Walking Through a Nanobody Design Run Against Immunity Protein 10

The target was immunity protein 10 of a polymorphic toxin system, from Pseudomonadota; the chain used may be one domain of it. Immunity proteins protect the cell that makes them from a partner toxin.

The site combined strands and loops with varied chemistry. Target Y4 and F106 offered aromatic surface, with R102 and E104 nearby in sequence. Loop residues D59, D62, E64 and E69 made one region acidic. Strand residues R32, S34, Y41 and L43 and loop residues T35, Y36, D46 and N47 mixed charged, polar and greasy groups.

The binder was a nanobody, whose three variable loops (CDR1, CDR2 and CDR3) usually do most of the binding. Both chains are numbered sequentially from their first residue.

Target sequence: MMTYDLYGVECLNLVSAKAQIEALAGILFEERDSTYHGGVYYLYGDNSSEHFVLKNNIDPYDGEPVEQEFSDYPVLLYVNATGRSLELMEILKRKAGFSLLRHEVF

Starting nanobody: QVQLQESGGGLVQAGGSLRLSCAASGSIFRLDAMGWYRQAPGKEREFVAGITSDGRTYYADSVKGRFTISRDNDTVYLQMNSLKPEDTAVYYCAANPNLGAWDDDPTAYWGQGTQVTVSS

Computed backbone of the complex, before any changes:
Amino acid sequence: MMTYDLYGVECLNLVSAKAQIEALAGILFEERDSTYHGGVYYLYGDNSSEHFVLKNNIDPYDGEPVEQEFSDYPVLLYVNATGRSLELMEILKRKAGFSLLRHEVF
Amino acid sequence: QVQLQESGGGLVQAGGSLRLSCAASGSIFRLDAMGWYRQAPGKEREFVAGITSDGRTYYADSVKGRFTISRDNDTVYLQMNSLKPEDTAVYYCAANPNLGAWDDDPTAYWGQGTQVTVSS
């Protein structure tokens, strides 16, 4: 059973959110630079296992939010293919600015 | 395991048209971004066109007005008109559960590619 969660981050910029997620989830992000993720973004893992994507909610082609339904959240955290969704929800709820926006179980 | 299968490539005269298709199978989760990349010999892979699950479309400047991307669920199509010799490349289908992920990153799923050759 694998879960795909999307969090919105309101009160932290990208670098600060990175540091808090690394501490709370026990992971290390790789910094990447991508036109399509709004420039600099952070990646943990790959498509064969649990992977996290932390990015600005900006589409570089038109300046609109990548997640248009969630335009109020300047930073997005994708937690994909995780077996620890409930643990992460509890941990992330303890920090200001982390809101669960989407929860999909497969 | 997501599997992407391209079809529709081939040899065509300059000014001609081709239609590429890519079907995703084996996915049990949402594929928010699907699209096409191409790689000519000796060059880096470059973005061609993308489409989101909500229907937003994106095109490289070099193909705007000539190529049209469309999508029906987990099948994506690329209509290529007014083809030029510089469009010659292997065309790869890509898919990603993350919106806006048109890059070559490890979260993307890739097809095996289909050759498009445009002769003058």

In the starting model, binder F29 (CDR1) packed on target Y4 and F106, binder R56 (CDR2) formed salt bridges with target D59 and D62, and CDR3 covered much of the rest. Every structure here was modelled, and whether a replacement helped or hurt binding was likewise computed, never tested by experiment. Each design was compared with the parent, meaning the best design so far.

1. The first design carried one CDR3 replacement, T107R. It was a poorer predicted binder than the parent, which stayed in place. Binder T107 had packed on target H51. With R107 the model gave no reliable placement, so no new contacts could be read. One inference is that a long, charged side chain suited this spot less well than a small one.

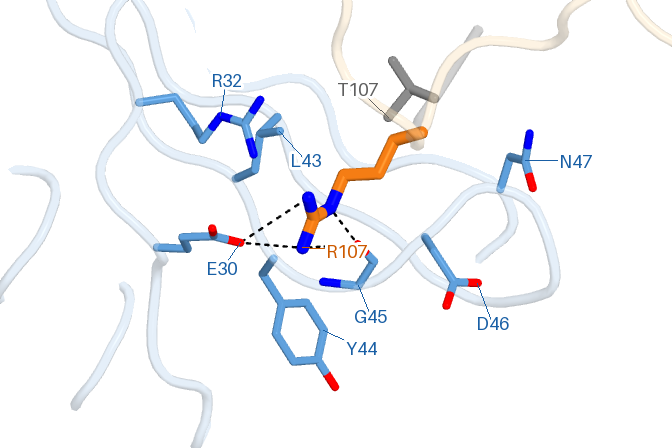
Close-up of T107R, with the old side chain in gray, the new one in orange and target residues, including L43, D46 and N47, in blue. Each close-up shows one of several predicted models, with close polar atoms joined by dashes; only those that persist from model to model count as bonds in the text.

2. The next design made the CDR2 replacement R56K. It outperformed the parent in silico and became the new parent, so K56 was carried forward. Binder R56 had bridged target D59 and D62 and packed on target Q68. K56 kept both salt bridges but lost the Q68 packing. Elsewhere, binder Y59 gained a backbone hydrogen bond to target Y36, while binder W102 stopped packing on that residue. The retained positive charge plausibly suited the acidic pair, though that alone does not explain why lysine surpassed arginine.

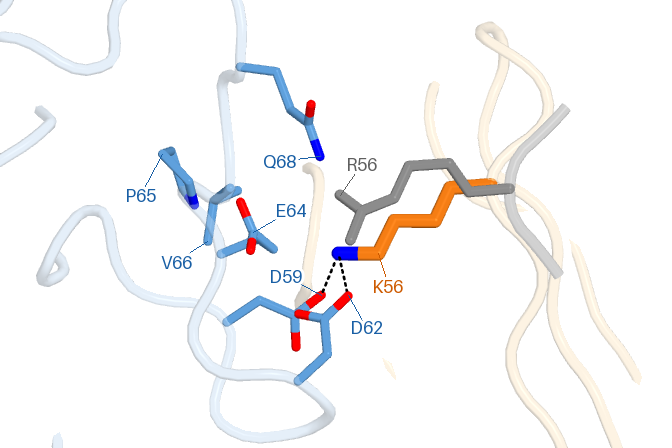
Close-up of R56K beside target D59, D62 and Q68.

3. Three replacements came together here: F29V and R30Y in CDR1, and D105I in CDR3. The predicted effect was strongly negative, and the parent was kept. Binder F29 had packed on target Y4 and F106; V29 only grazed Y4. Binder R30 had held a salt bridge with target E104, which Y30 exchanged for packing on F106. Binder D105 lost its hydrogen bond to target Y41 when it became isoleucine. New contacts from binder D104 and P106 to target R32 did not make up the difference. The losses fit a smaller greasy surface and missing polar groups, but the three effects cannot be separated.

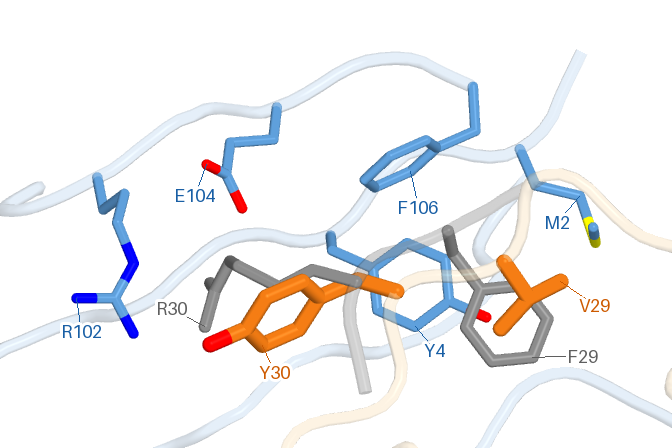
Close-up of F29V and R30Y near target Y4, R102, E104 and F106.

4. D105E, in CDR3, was tested alone. It was computed to be unfavorable, so D105 remained. The parent's D105 formed a hydrogen bond to target Y41, whereas E105 had no steady target contact. Neighboring binder D104 took up a hydrogen bond to Y41 and a salt bridge with target R32, but backbone hydrogen bonds from binder Y59 and L99 disappeared. Since the charge was unchanged, the extra length of glutamate was probably what fitted poorly.

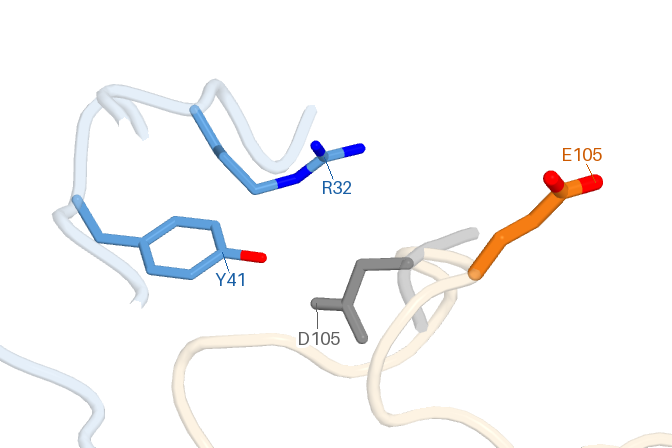
Close-up of D105E near target R32 and Y41.

5. K56Y returned to the CDR2 position that faces the acidic loop. It underperformed by a wide margin in silico, leaving K56 in the parent. That lysine had bridged target D59 and D62; the model of Y56 was too uncertain to show what replaced those contacts. A neutral tyrosine cannot supply the positive charge, which is a likely reason for the drop.

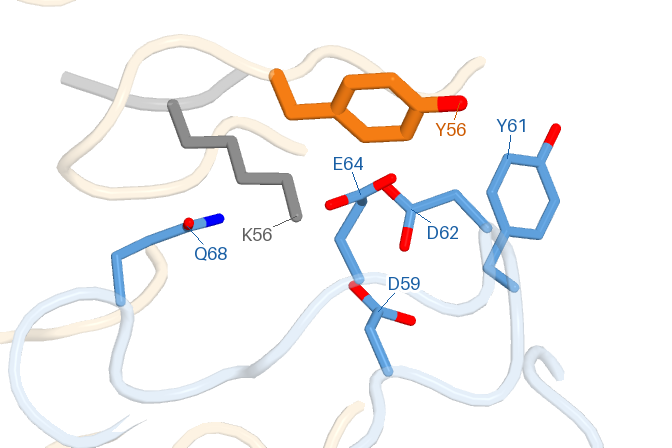
Close-up of K56Y near target D59, Y61, D62 and E64.

6. This design combined A101Y, D105R and P106H, all in CDR3. It was a poorer predicted binder, and none of the three was carried forward. Y101 packed on target Y41 and V53, where A101 had made only slight contact with K55. R105, however, lost the hydrogen bond to Y41. H106 gave up P106's packing on target L43 and D46 and formed a hydrogen bond to target R32. Contacts from binder I28 and Y59 also vanished. The added aromatic surface apparently did not offset the combined losses, whose shares are unknown.

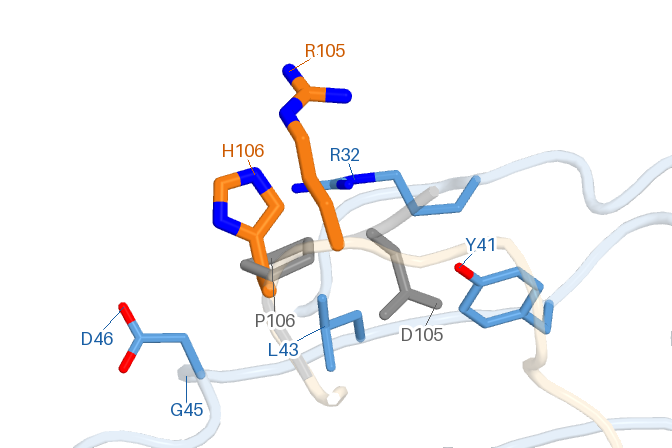
Close-up of D105R and P106H near target R32, Y41, L43 and D46.

7. P106D was then made alone. Its predicted effect was neutral, and the parent kept P106. Proline had packed on target L43 and D46; D106 kept the D46 contact, lost L43 and formed a salt bridge with target R32. A backbone-to-backbone hydrogen bond with target N47 survived. The new charge pairing may have balanced the lost greasy contact, although several contacts elsewhere changed too.

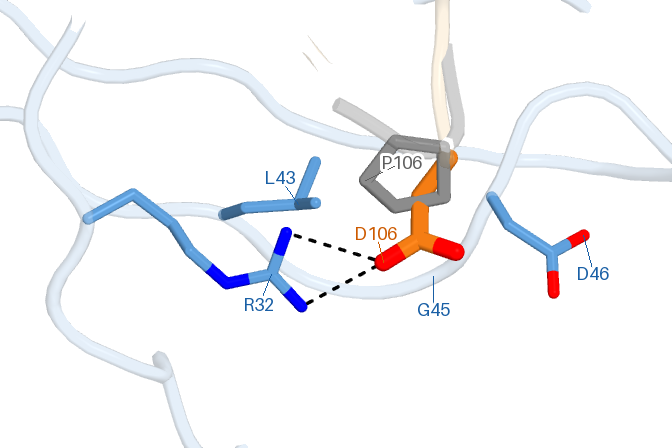
Close-up of P106D near target R32, L43 and D46.

8. The next set was F29V in CDR1 with D103N and Y109H in CDR3. In silico it performed about as well as the parent, which was retained. V29 still packed on target Y4 but not on F106. N103 formed a hydrogen bond to target S34, in place of D103's bond to the T35 backbone. H109 kept the packing on target N47 but lost Y109's hydrogen bond to that residue's backbone. Enough polar and packing contact may have remained to hold the prediction level, though opposing effects could also have canceled.

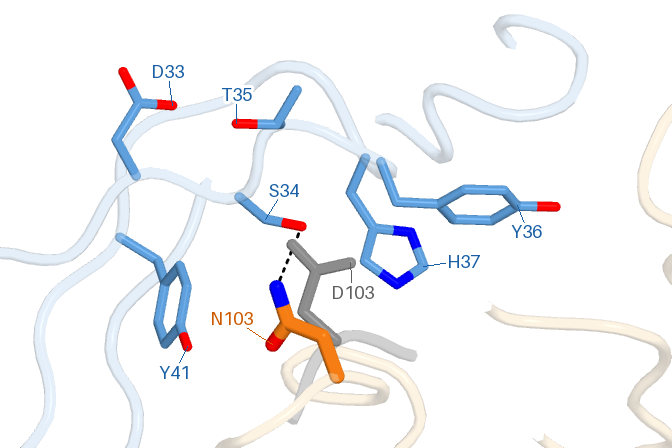
Close-up of D103N near target S34, T35, Y36 and Y41.

9. Y58F in CDR2 was joined by P97L and T107P in CDR3. The design was computed to be highly unfavorable, and all three replacements were dropped. Binder Y58 had packed on target H37, D59 and Y61 and formed a hydrogen bond to D59, while T107 had packed on target L43 and H51. No reliable pose showed their successors' contacts. Phenylalanine lacks the hydroxyl needed for that hydrogen bond, a possible contributor, but the group cannot be untangled.

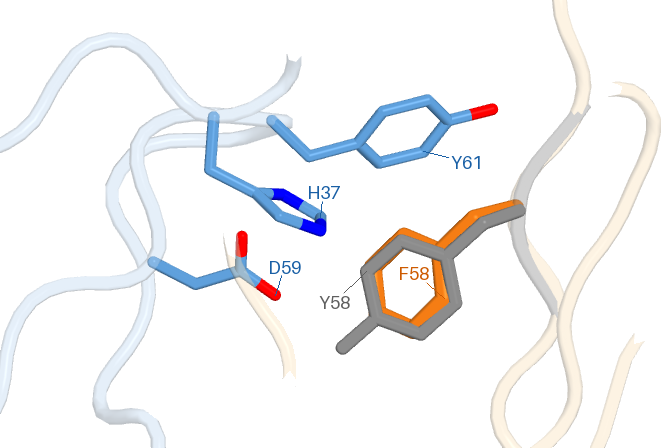
Close-up of Y58F, laid onto the earlier design's pose, near target H37, D59 and Y61.

10. R30Y in CDR1 was combined with A101G and Y109D in CDR3. It was a poorer predicted binder than the parent, so the original residues stayed. Y30 packed on target Y4 and F106 but lost R30's salt bridge with target E104. D109 formed a hydrogen bond to target N47 without Y109's packing. G101 made only slight contact with target Y36. Greater aromatic contact at position 30 may not have repaid the lost charge pairing, but the other changes prevent a firm assignment.

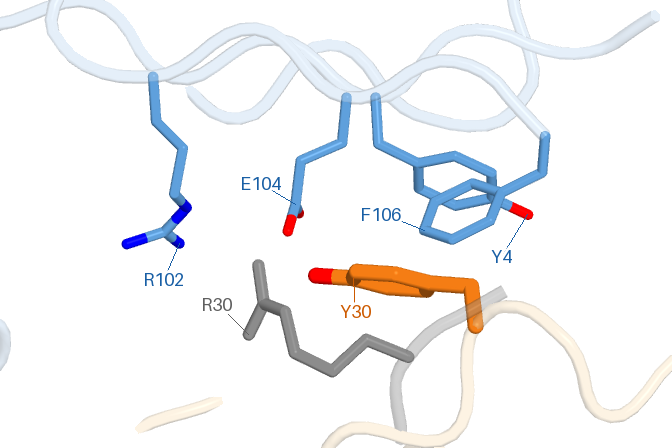
Close-up of R30Y near target Y4, R102, E104 and F106.

11. This design held F29H, D103I and D105I. The predicted effect was negative, and the parent was unchanged. H29 kept the packing on target Y4 and F106 and added a hydrogen bond to Y4. Neither I103 nor I105 made a steady target contact, whereas the aspartates had bonded to the T35 backbone and to Y41. The whole binder also shifted in the model. Isoleucine's inability to replace polar side-chain bonds is a reasonable partial explanation.

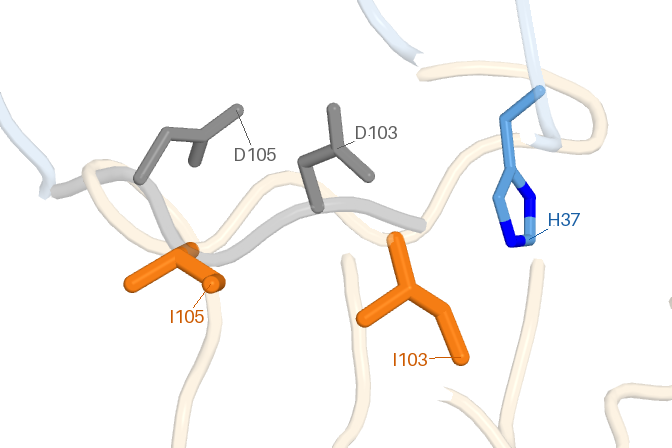
Close-up of D103I and D105I near target H37, with the old binder laid onto the new pose.

12. I28S in CDR1 came with L99H and G100S in CDR3. The trio outperformed the parent in silico, and all three were carried forward. S28 lost most of I28's contact with target F106. H99 kept the backbone hydrogen bond to target K55 and the packing on V66, but not the packing on E67. S100, like G100, made only slight contact. The contacts do not explain the gain, since they mostly thinned, and no single replacement can be credited.

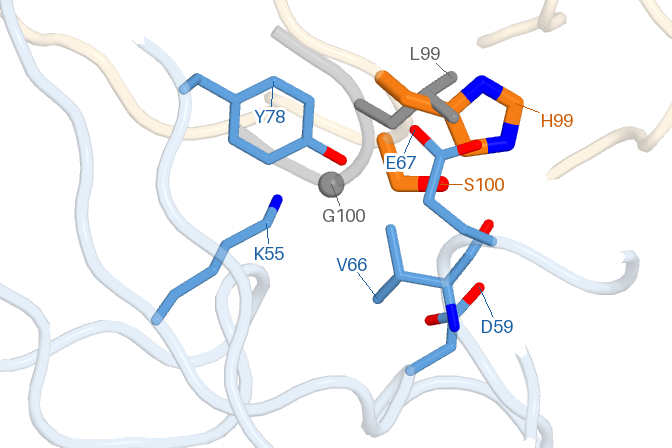
Close-up of L99H and G100S near target K55, V66 and E67.

13. R30G, D103L and Y109R were introduced together. The result was a much poorer predicted binder, and the parent stood. The parent's R30 had a salt bridge with target E104, D103 had a hydrogen bond to target S34, and Y109 both packed on and bonded to target N47. The new side chains could not be placed reliably. Glycine and leucine cannot reproduce the charged contacts they replaced, which may account for part of the drop.

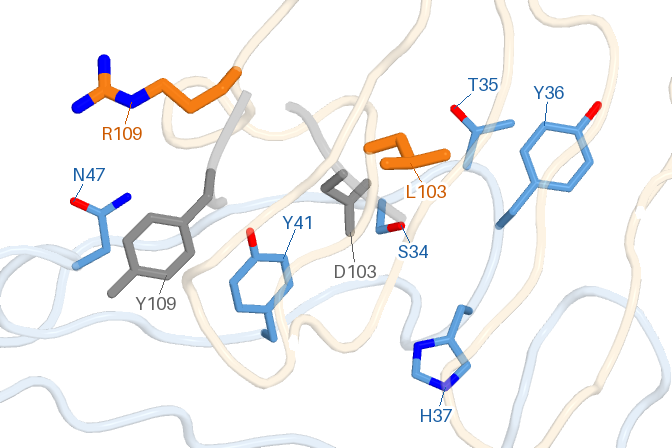
Close-up of D103L and Y109R near target S34, Y36, Y41 and N47.

14. K56Q in CDR2 was paired with H99V and P106V in CDR3. It was computed to be strongly unfavorable, so none was kept. K56 had bridged target D59 and D62, H99 had packed on target V66, and P106 had packed on target L43 and D46. No dependable pose revealed the new contacts. Glutamine's lack of positive charge plausibly hurt beside the acidic pair, but the other two replacements may have contributed.

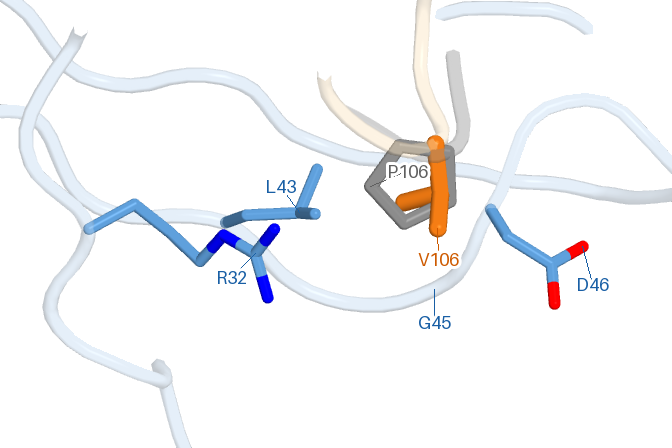
Close-up of P106V near target R32, L43 and D46.

15. D54R in CDR2 was combined with D103E and D104I in CDR3. This was a better predicted binder, and all three entered the parent. D54 had made no steady contact; R54 formed a salt bridge with target E69. E103 kept the hydrogen bond to target S34, added one to the T35 backbone, and packed on Y41 instead of Y36. I104 gained a backbone hydrogen bond to target R32. Opposite charges at R54 and E69 offer one likely source of improvement, though the three were never separated.

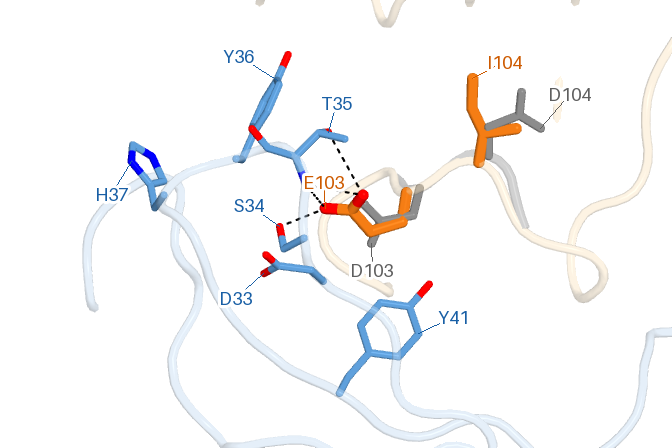
Close-up of D103E and D104I near target S34, T35, Y36 and Y41.

16. The following design contained F29N, K56L and Y109W. It fell far below the parent in silico, and its replacements were discarded. N29 formed a hydrogen bond to target Y4 but lost the packing on Y4 and F106. L56 lost both salt bridges to target D59 and D62. W109 still packed on target N47 without the backbone-directed hydrogen bond. Losing aromatic surface and positive charge together probably mattered, in unknown proportion.

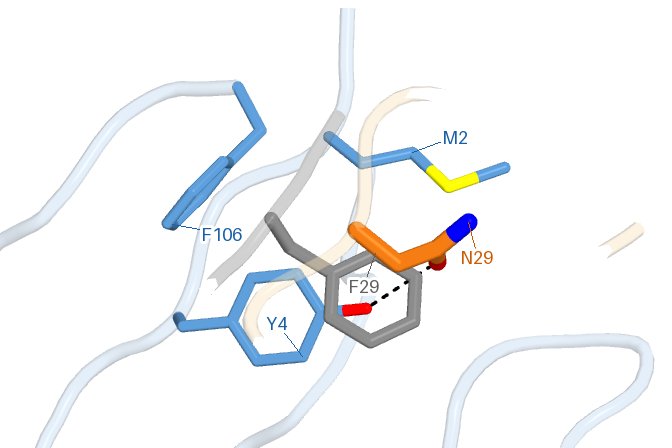
Close-up of F29N near target M2, Y4 and F106.

17. S28I in CDR1, T52Y in CDR2 and E103D in CDR3 were tried together. The predicted effect was strongly negative, and the parent kept S28, T52 and E103. I28 regained packing on target F106, and Y52 merely brushed target D59. D103 kept its contacts with target S34 and Y41 but lost the hydrogen bond to the T35 backbone. The salt bridge between binder R54 and target E69 also disappeared. Those polar losses may have outweighed the greasy gain, but the cause was not isolated.

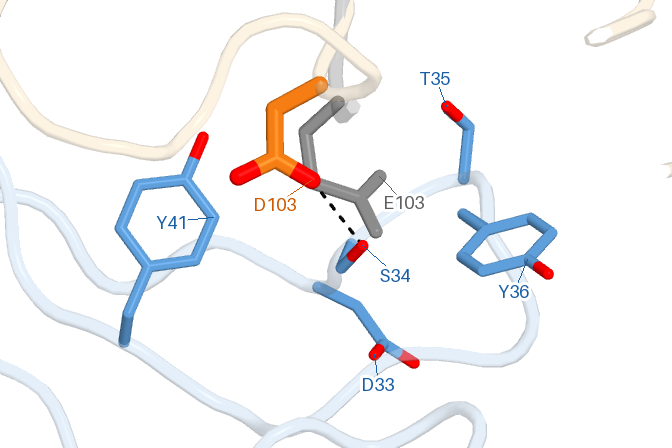
Close-up of E103D near target S34, T35, Y36 and Y41.

18. A101S, in CDR3, was made alone. It was computed to be neutral, and A101 stayed in the parent. Alanine had only slight contact with target K55, and S101 had no steady target contact. With so little interaction at stake, a small polar group probably had little to alter.

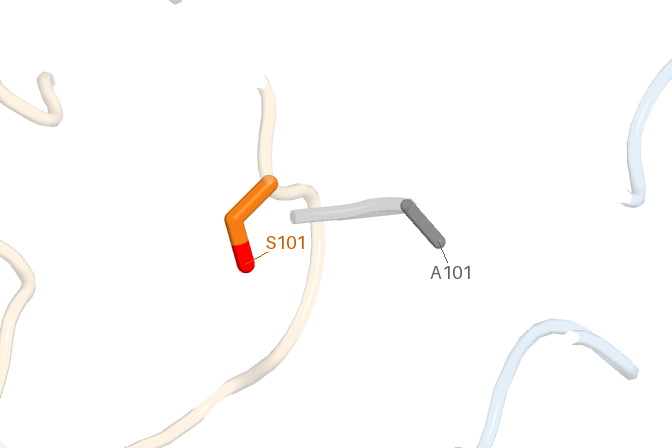
Close-up of A101S, with the old binder laid onto the new pose and no target residue close enough to be drawn.

The overall best was therefore the design from paragraph 15, carrying I28S, D54R, R56K, L99H, G100S, D103E and D104I. It was computed to be far better than the starting nanobody, with a confidently modelled interface.

Final nanobody: QVQLQESGGGLVQAGGSLRLSCAASGSSFRLDAMGWYRQAPGKEREFVAGITSRGKTYYADSVKGRFTISRDNDTVYLQMNSLKPEDTAVYYCAANPNHSAWEIDPTAYWGQGTQVTVSS

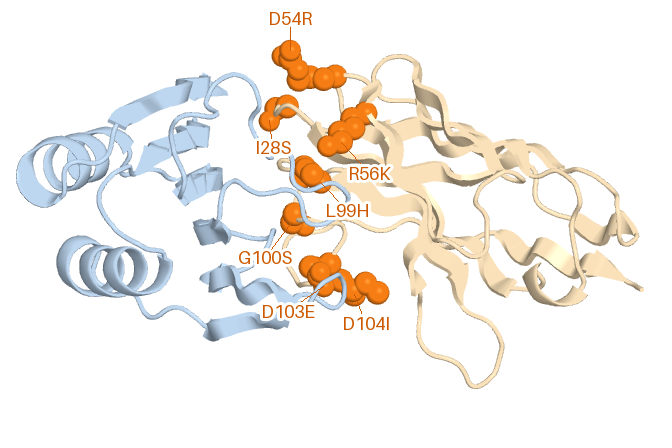
The whole final complex, with the target in pale blue, the binder in pale orange and the side chains that differ from the start as orange spheres.

What this target wants from a binder

The clearest lesson concerns binder position 56, facing target D59 and D62. The predictions favor a positive charge, with lysine above arginine. Tyrosine alone was strongly unfavorable, and glutamine and leucine appeared only in designs that fell far behind. R54, opposite target E69, is a promising second positive charge, but it arrived with other replacements.

At position 105, the predictions favor aspartate near target Y41: even glutamate, tested alone, was worse. Position 103 seems to want a polar side chain near target S34 and T35. Glutamate belonged to the best design and asparagine to a neutral one, while isoleucine and leucine appeared only in losing sets.

In CDR1, keep F29 for target Y4 and F106, with some doubt, because valine was tolerated in one combination. Keep R30 for target E104; tyrosine and glycine occurred only in losing sets. Serine at 28 belonged to a favorable group, so more greasy contact with F106 is not clearly useful.

Keep Y58, T107 and Y109 as sensible defaults. Of these, only T107 had a replacement tested alone, and arginine there was unfavorable. P106 can apparently become aspartate without a predicted cost, and A101 can become serine. Above all, avoid trading charged or polar partners for greasy bulk, and do not judge a replacement by the amount of contact alone.